# Side-chain swaps in a minibinder for a DUF1349 protein

The target is a DUF1349 domain-containing protein from Bacteroidota, and the sequence used here may be a single domain of it. Its binding site is a patch of loops and strands where hydrophobic side chains and glycines lie among polar and charged residues.

Target sequence: MKTKFITCLALFGIIIFSSCNNSSKENKTEEKTTEKISDSAFVRGNPCDIKLEKIHFTKSINGADTLAKVDEKKNIQFHVGEKKDYFSDPNNKLSNNTAPILLSKIDNTKPFTITAKVSPEFTTGGLYNAGVLYLYVNDSFYQKFCFEQDERGNHRIVTVRTIGTSDDNNHDVVKGKTVYMKISSDTQTVASYYSLDNKTWQMVRLYKNNYPAELWGGISAQCPVEKGTTSYFEEISLEQKSVKDFRLGI

Starting binder, a helical design of 64 residues: MDIEKIISGMTDEEAEKFLKALGEELKAAIEQAKKDGDEEAEEAYTSLLYDALVQLYEVWQRMQ

The predicted pose of the binder on its target:
């Protein structure tokens, strides 16, 4: 049996040698080579300029503007590296704010709808790999709307609402590798929907719109366990209009 | 399988080698089951792989 060092490490890359330090006076055995992105900025994220036909991305979190590659059809191949996530454990054990997020400004004093066709690269061991739509205020206030490999290897619709700590919801299992995803608001209500055919929409979550007037919406990919993955985004749109029927998502 | 119990007596290097081998063996077993059209075996090995992955992720979270 031949085992590649790098491949094995990528599979179980969440096990690092820090596990030996419970009672140890050991120095940190490894400086994280990835920067703590949240360390350095009183303003979260950097400006960028990625203009597509129906959305203009102007903010980059964690280097997203260098990881999201626009192809000749104006689709996005969103690359993400090892151990990238956004989650605030309800037990306050770990805040993870490392996933790259590519954002467009939303005027939340008006209705809005953001949509995309989302195709994550699902793999045999891709626990929690996902393609994501975001509503984002800051690292403690967001909704992460995912098409994700779940704890059993199924492809699942997942939402995380974070208001200080994360409220996680495992929705439908979906057969296939692609879904359409939509988030819409009429200023008072926010709802998230998915569709397999872009015609019939299933409501995933509906809640009161308590976001501030300045809001960000966009796309992301995550890879909390594996060495890296790619998610594909097509038909990306942001409009300052809501769906007409919040029960049906049309 | 209780991954934390198995690795608790190992050095970090030993645990890394063990987990690498386990991951490669389970992935290979899944691939072989797919080739054989053995849906029951594929499901069983996938369940074992993901049970291990979730346990490792949870161990990592607790060590923070």
């Amino acid at each position: 049996m031949k085992t590649k060092f790098i491949t094995c490490l990528a599979l179980f890359g969440i096990i690092i040698f820090s596990s030996c330090n419970n009672s140890s006076k050991e120095n940190k055995t490894e400086e994280k080579t990835t920067e703590k992105i949240s360390d350095s900025a009183f303003v979260r994220g950097n400006p960028c300029d990625i203009k597509l036909e129906k959305i203009h991305f102007t903010k980059s979190i964690n280097g997203a503007d260098t990881l999201a590659k626009v192809d000749e059809k104006k689709n996005i191949q969103f690359h993400v590296g090892e151990k990238k996530d956004y989650f605030s454990d309800p037990n306050n054990k770990l805040s993870n704010n490392t996933a790259p997020i590519l954002l467009s400004k939303i005027d939340n004093t008006k209705p809005f709808t953001i949509t995309a066709k989302v195709s994550p690269e699902f793999t045999t061991g891709g626990l929690y790999n996902a393609g994501v739509l975001y509503l984002y205020v800051n690292d403690s206030f967001y909704q992460k709307f995912c098409f994700e490999q779940d704890e059993r290897g199924n492809h699942r619709i997942v939402t995380v609402r974070t208001i200080g700590t994360s409220d996680d919801n495992n929705h439908d299992v979906v057969k296939g590798k692609t879904v359409y995803m939509k988030i819409s608001s009429d200023t008072q209500t926010v709802a998230s929907y998915y569709s397999l055919d872009n015609k019939t929409w299933q409501m995933v979550r509906l809640y009161k719109n308590n976001y501030p007037a300045e809001l960000w919406g966009g796309i992301s990919a995550q890879c909390p366990v594996e060495k890296g993955t790619t998610s594909y985004f097509e038909e990306i749109s942001l409009e300052q209009k809501s769906v007409k029927d919040f029960r049906l998502g049309i | 399988m209780d991954i934390e119990k198995i690795i608790s007596g190992m050095t970090d290097e030993e645990a890394e080698k063990f987990l690498k081998a386990l991951g490669e063996e389970l992935k290979a077993a899944i691939e072989q089951a797919k080739k054989d059209g053995d849906e029951e075996a594929e499901e069983a090995y996938t369940s074992l792989l993901y049970d291990a992955l979730v346990q490792l992720y949870e161990v990592w979270q607790r060590m923070q």

All structures and binding effects described here are inferred by computation, not measured. Each variant makes one swap in the binder and is compared with the best design so far.

## 1. Leu19Val

Q: Should Leu19Val be a priority when choosing binders to make?

A: No, predicted binding falls. Leu19, in helix 2, rests against target Phe12. Valine is shorter and less suited to a helix, which may explain the loss, but the variant cannot be placed reliably on the target.

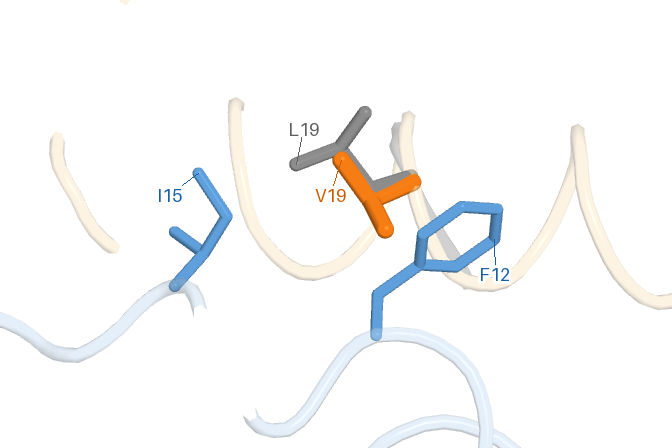
Leu19Val laid onto the earlier pose, with the old side chain gray, the new one orange, and target Phe12 and Ile15 blue. Dashes in these pictures mark polar contacts in a single prediction; the text follows the consensus of the predictions, so the two can differ.

## 2. Met63Leu

Q: Could Met63Leu weaken the interaction?

A: Unlikely; binding is predicted to stay similar. Met63, at the end of helix 3, has no lasting target contact, and leucine preserves its hydrophobic character. The variant's placement is uncertain, and methionine stays.

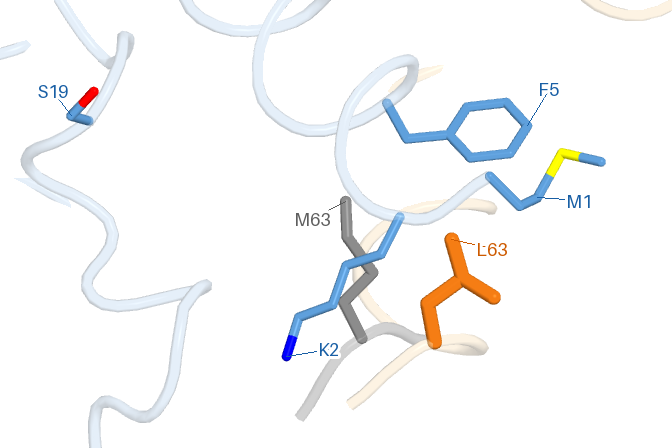
Met63Leu with target Met1, Lys2, Phe5 and Ser19.

## 3. Leu49Asn

Q: Does Leu49Asn improve on the best design so far?

A: No, computed binding declines. Leu49, in helix 3, lies against target Thr124. Polar asparagine probably covers the threonine's methyl group poorly, though no dependable pose emerges to confirm this.

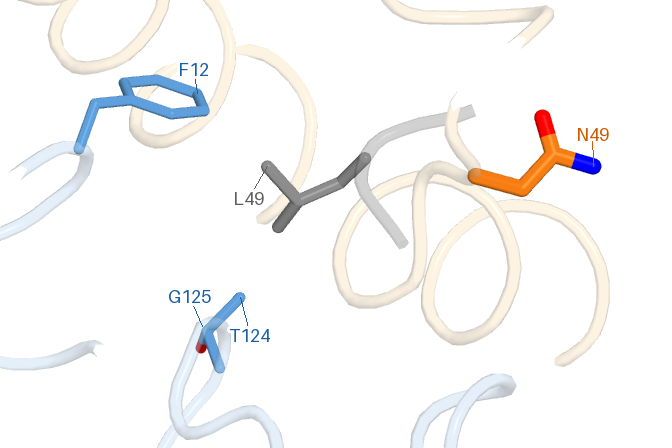
Leu49Asn laid onto the earlier pose, with target Phe12, Thr124 and Gly125.

## 4. Glu16Asp

Q: Is there any binding benefit from Glu16Asp?

A: Neither benefit nor harm is predicted. Glu16, in helix 2, has no steady partner on the target at this stage. The shorter aspartate keeps the charge and touches target Thr7 and Leu11, apparently to little effect. Glutamate stays.

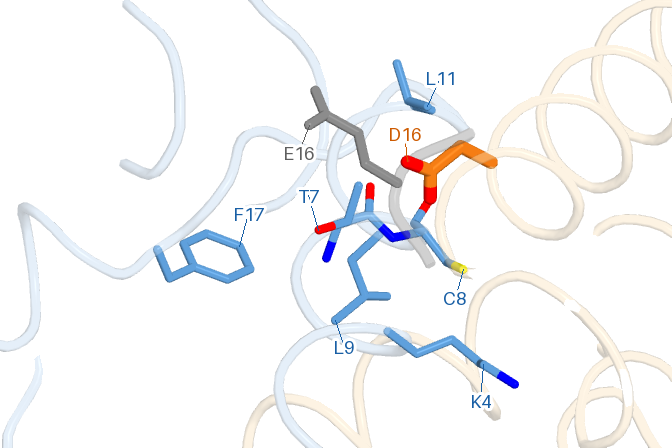
Glu16Asp with target residues including Thr7, Cys8 and Leu11.

## 5. Glu24Thr

Q: Is binding tighter, looser or the same with Glu24Thr?

A: Looser, by prediction. Glu24 makes no consistent target contact and the variant's pose is unresolved, so contacts do not explain the result. Losing a negative charge, or putting a beta-branched residue into helix 2, may be responsible.

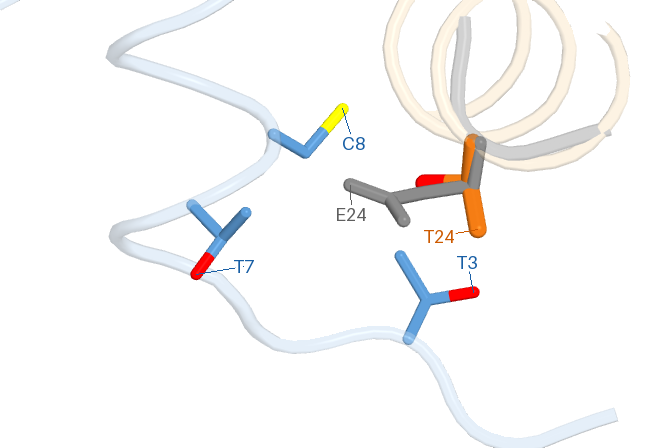
Glu24Thr laid onto the earlier pose, with target Thr3, Thr7 and Cys8.

## 6. Arg62Glu

Q: Does Arg62Glu deserve priority?

A: No, modelled binding drops. This swap reverses a charge late in helix 3, where Arg62 has no stable hold on the target. With no reliable pose for the variant, the cause remains open.

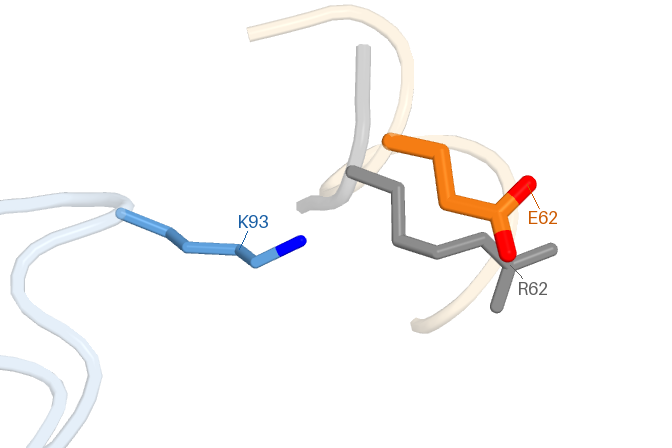
Arg62Glu laid onto the earlier pose, with target Lys93.

## 7. Thr46Asp

Q: Might Thr46Asp weaken binding?

A: Yes, it is expected to. Thr46, in helix 3, only grazes target Arg152. Aspartate could in principle pair with that arginine, but no trustworthy pose supports a salt bridge. Its low helix propensity is one possible cost.

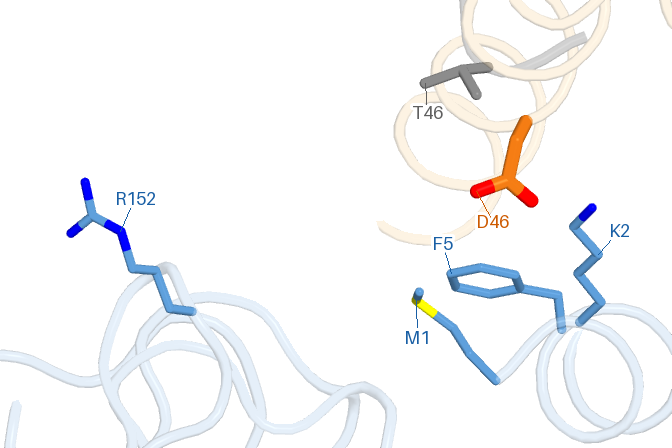
Thr46Asp with target Met1, Lys2, Phe5 and Arg152.

## 8. Leu56Val

Q: Does the Leu56Val variant bind better than the best design so far?

A: No, predicted binding is on a par. Leu56, in helix 3, contacts target Phe12. In a shifted pose, valine keeps that contact and also reaches target Cys8, perhaps offsetting its smaller size. Leucine stays.

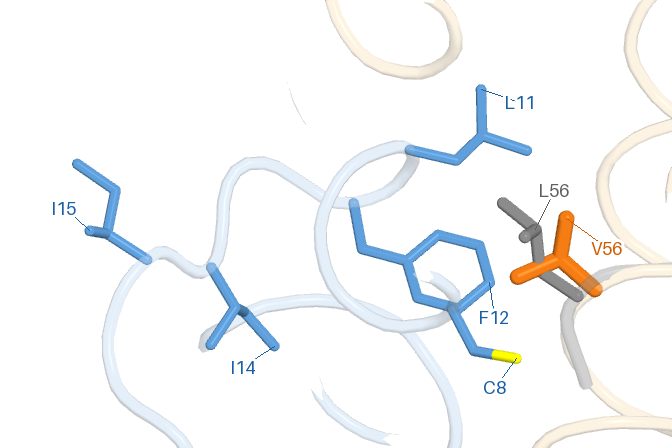
Leu56Val with target residues including Cys8 and Phe12.

## 9. Glu25Ser

Q: Does Glu25Ser bring any benefit?

A: None; it is a predicted liability. Glu25 has no regular target partner and the variant has no clear pose, so contacts offer no explanation. Serine removes a negative charge and may make helix 2 less stable.

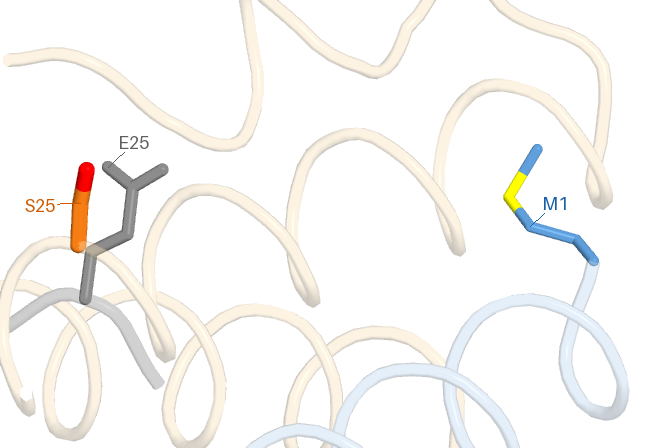
Glu25Ser with target Met1.

## 10. Lys20Glu

Q: What is the verdict on Lys20Glu: tighter, looser or the same?

A: Predicted binding is far tighter, and the swap is carried forward. The binder adopts a different pose, yet neither lysine nor glutamate at this helix 2 position holds a steady target contact. Direct contacts at the position therefore cannot explain the gain.

The charge reversal may favor the new pose through longer-range electrostatics. That would fit the losses on removing binder Glu24 and Glu25, although Arg62Glu and Thr46Asp show that added negative charge does not help everywhere.

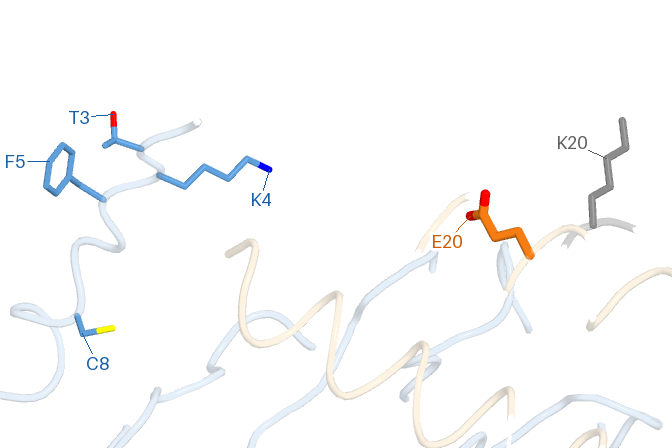
Lys20Glu with target Thr3, Lys4, Phe5 and Cys8.

## 11. Leu49Gln

Q: Should the Leu49Gln variant be high on the list to make?

A: No, computed binding falls sharply. Leu49 still sits against target Thr124 in the best design so far, whereas the glutamine variant has no dependable placement. Both glutamine and the shorter asparagine lose ground here, suggesting that polarity matters more than reach.

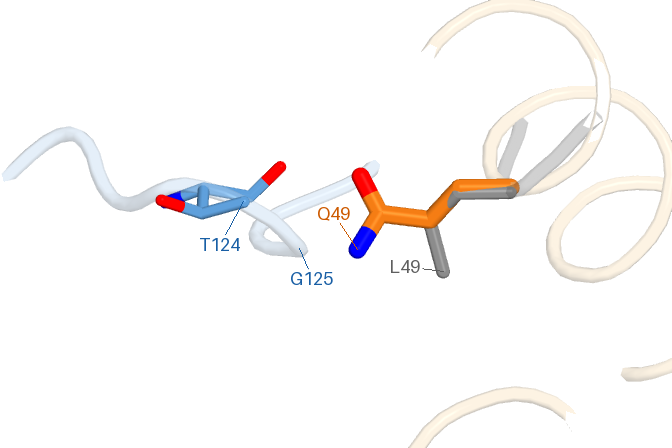
Leu49Gln laid onto the earlier pose, with target Thr124 and Gly125.

## 12. Ile30Val

Q: Could Ile30Val loosen the binder's hold?

A: Unlikely; it is predicted to strengthen binding, and it is kept alongside Lys20Glu. Valine, one carbon smaller, preserves this helix 2 position's contact with target Thr124. The pose shifts, and binder Glu31 gains a hydrogen bond to that threonine while binder Tyr50 stops packing against it. The smaller side chain may let the helix settle where the new bond can form.

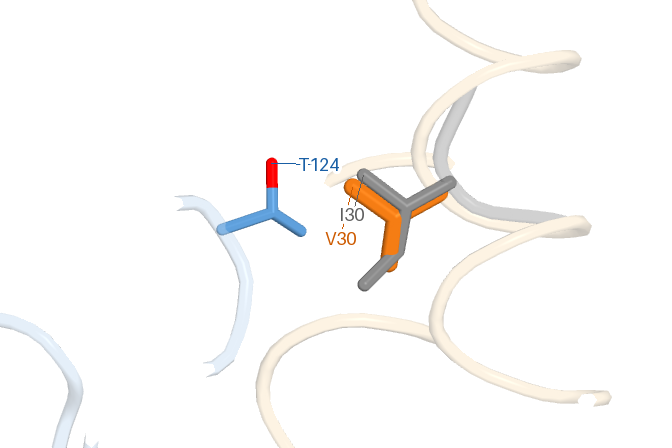
Ile30Val with target Thr124, the old binder laid onto the new pose.

## 13. Trp60Tyr

Q: Compared with the best design so far, does Trp60Tyr improve binding?

A: Yes, modelled binding improves, and the swap is retained. Both aromatic side chains at this helix 3 position lie against target Lys83 and Val225. With tyrosine the pose shifts, and binder Gln64 gains a hydrogen bond to target Asn96. The smaller ring plausibly maintains the packing while letting the binder's tail reach that strand.

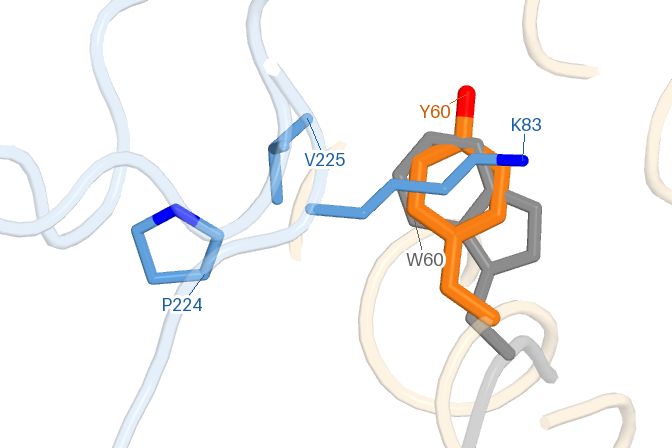
Trp60Tyr with target Lys83, Pro224 and Val225.

## 14. Val54Leu

Q: Is anything gained from Val54Leu?

A: No gain or loss is predicted. Val54, in helix 3, touches target Leu127 and Glu151. Leucine keeps both contacts and adds target Tyr128 as the pose adjusts. There seems to be room for either side chain, and valine stays.

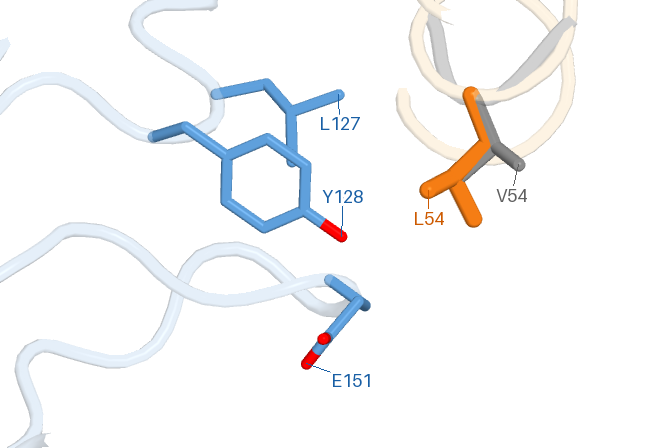
Val54Leu with target Leu127, Tyr128 and Glu151, the old binder laid onto the new pose.

## 15. Tyr60Arg

Q: Does Tyr60Arg give tighter, looser or unchanged binding?

A: Looser binding is predicted. Arginine still touches target Lys83 but brings a like charge close to it, and it trades tyrosine's packing against target Val225 for a hydrogen bond to that residue's backbone. The pose shifts, and binder Gln64 loses its bond to target Asn96. The repulsion and lost contacts probably outweigh the new bond.

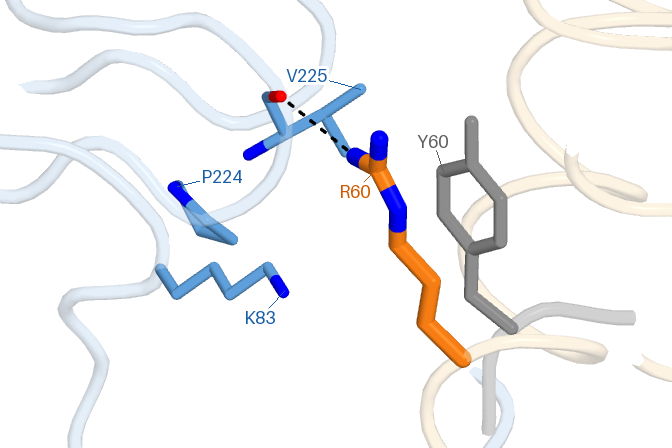
Tyr60Arg with target Lys83, Pro224 and Val225.

## 16. Leu49Thr

Q: Is Leu49Thr worth prioritizing?

A: No, predicted binding drops steeply. Where leucine leans on target Thr124, the new threonine makes no lasting contact, and the binder takes a different pose. Together with the asparagine and glutamine variants, this suggests that position 49 needs a hydrophobic side chain.

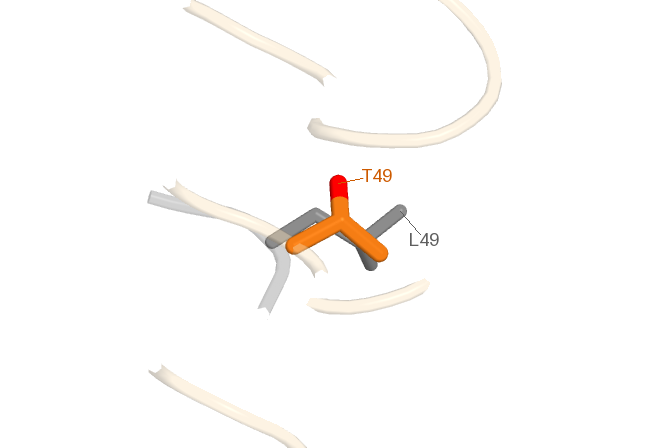
Leu49Thr, the old binder laid onto the new pose, with no target residue near enough to draw.

## What this target wants from a binder

The best design overall combines Lys20Glu, Ile30Val and Trp60Tyr. It is predicted to bind far better than the start, and its interface is modelled with confidence.

Final sequence: MDIEKIISGMTDEEAEKFLEALGEELKAAVEQAKKDGDEEAEEAYTSLLYDALVQLYEVYQRMQ

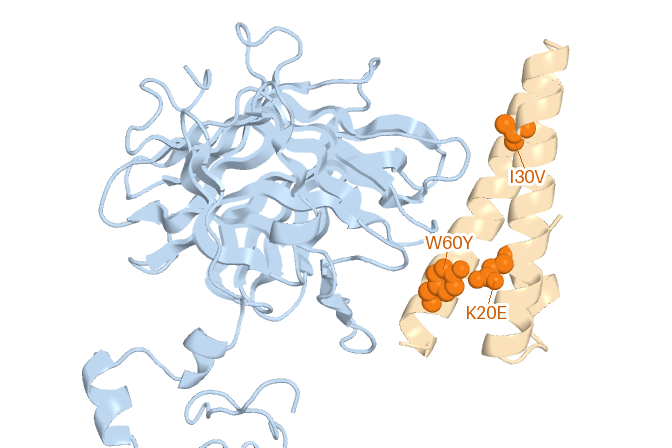
The final complex, with the target pale blue, the binder pale orange and the side chains that differ from the start as orange spheres.

The predictions favor an interface carried mainly by hydrophobic and aromatic residues of helix 3. Binder Leu49, joined by Val30 from helix 2, covers target Thr124, while binder Leu53 and Val54 meet target Leu127. Binder Tyr50 hydrogen-bonds to target Gln149 and the Thr124 backbone, and binder Leu56, Tyr57 and Tyr60 gather around target Val225. Tyr50, Leu53 and Tyr57 are never swapped, so their importance is inferred from contacts alone.

Polar contacts complete the modelled interface. Binder Glu16 forms a salt bridge with target Lys83, and binder Glu31, Tyr57 and Gln64 hydrogen-bond to target Thr124, Asp85 and Asn96, respectively.

Among the side chains compared, the predictions favor glutamate at binder position 20, the compact valine at 30, leucine at 49 and tyrosine at 60, while position 54 accepts valine or leucine. They disfavor polar residues at 49 and arginine at 60, beside target Lys83. Results on the starting design also argue for keeping binder Leu19, Glu24, Glu25, Thr46 and Arg62, even though none has a steady target contact in the final complex.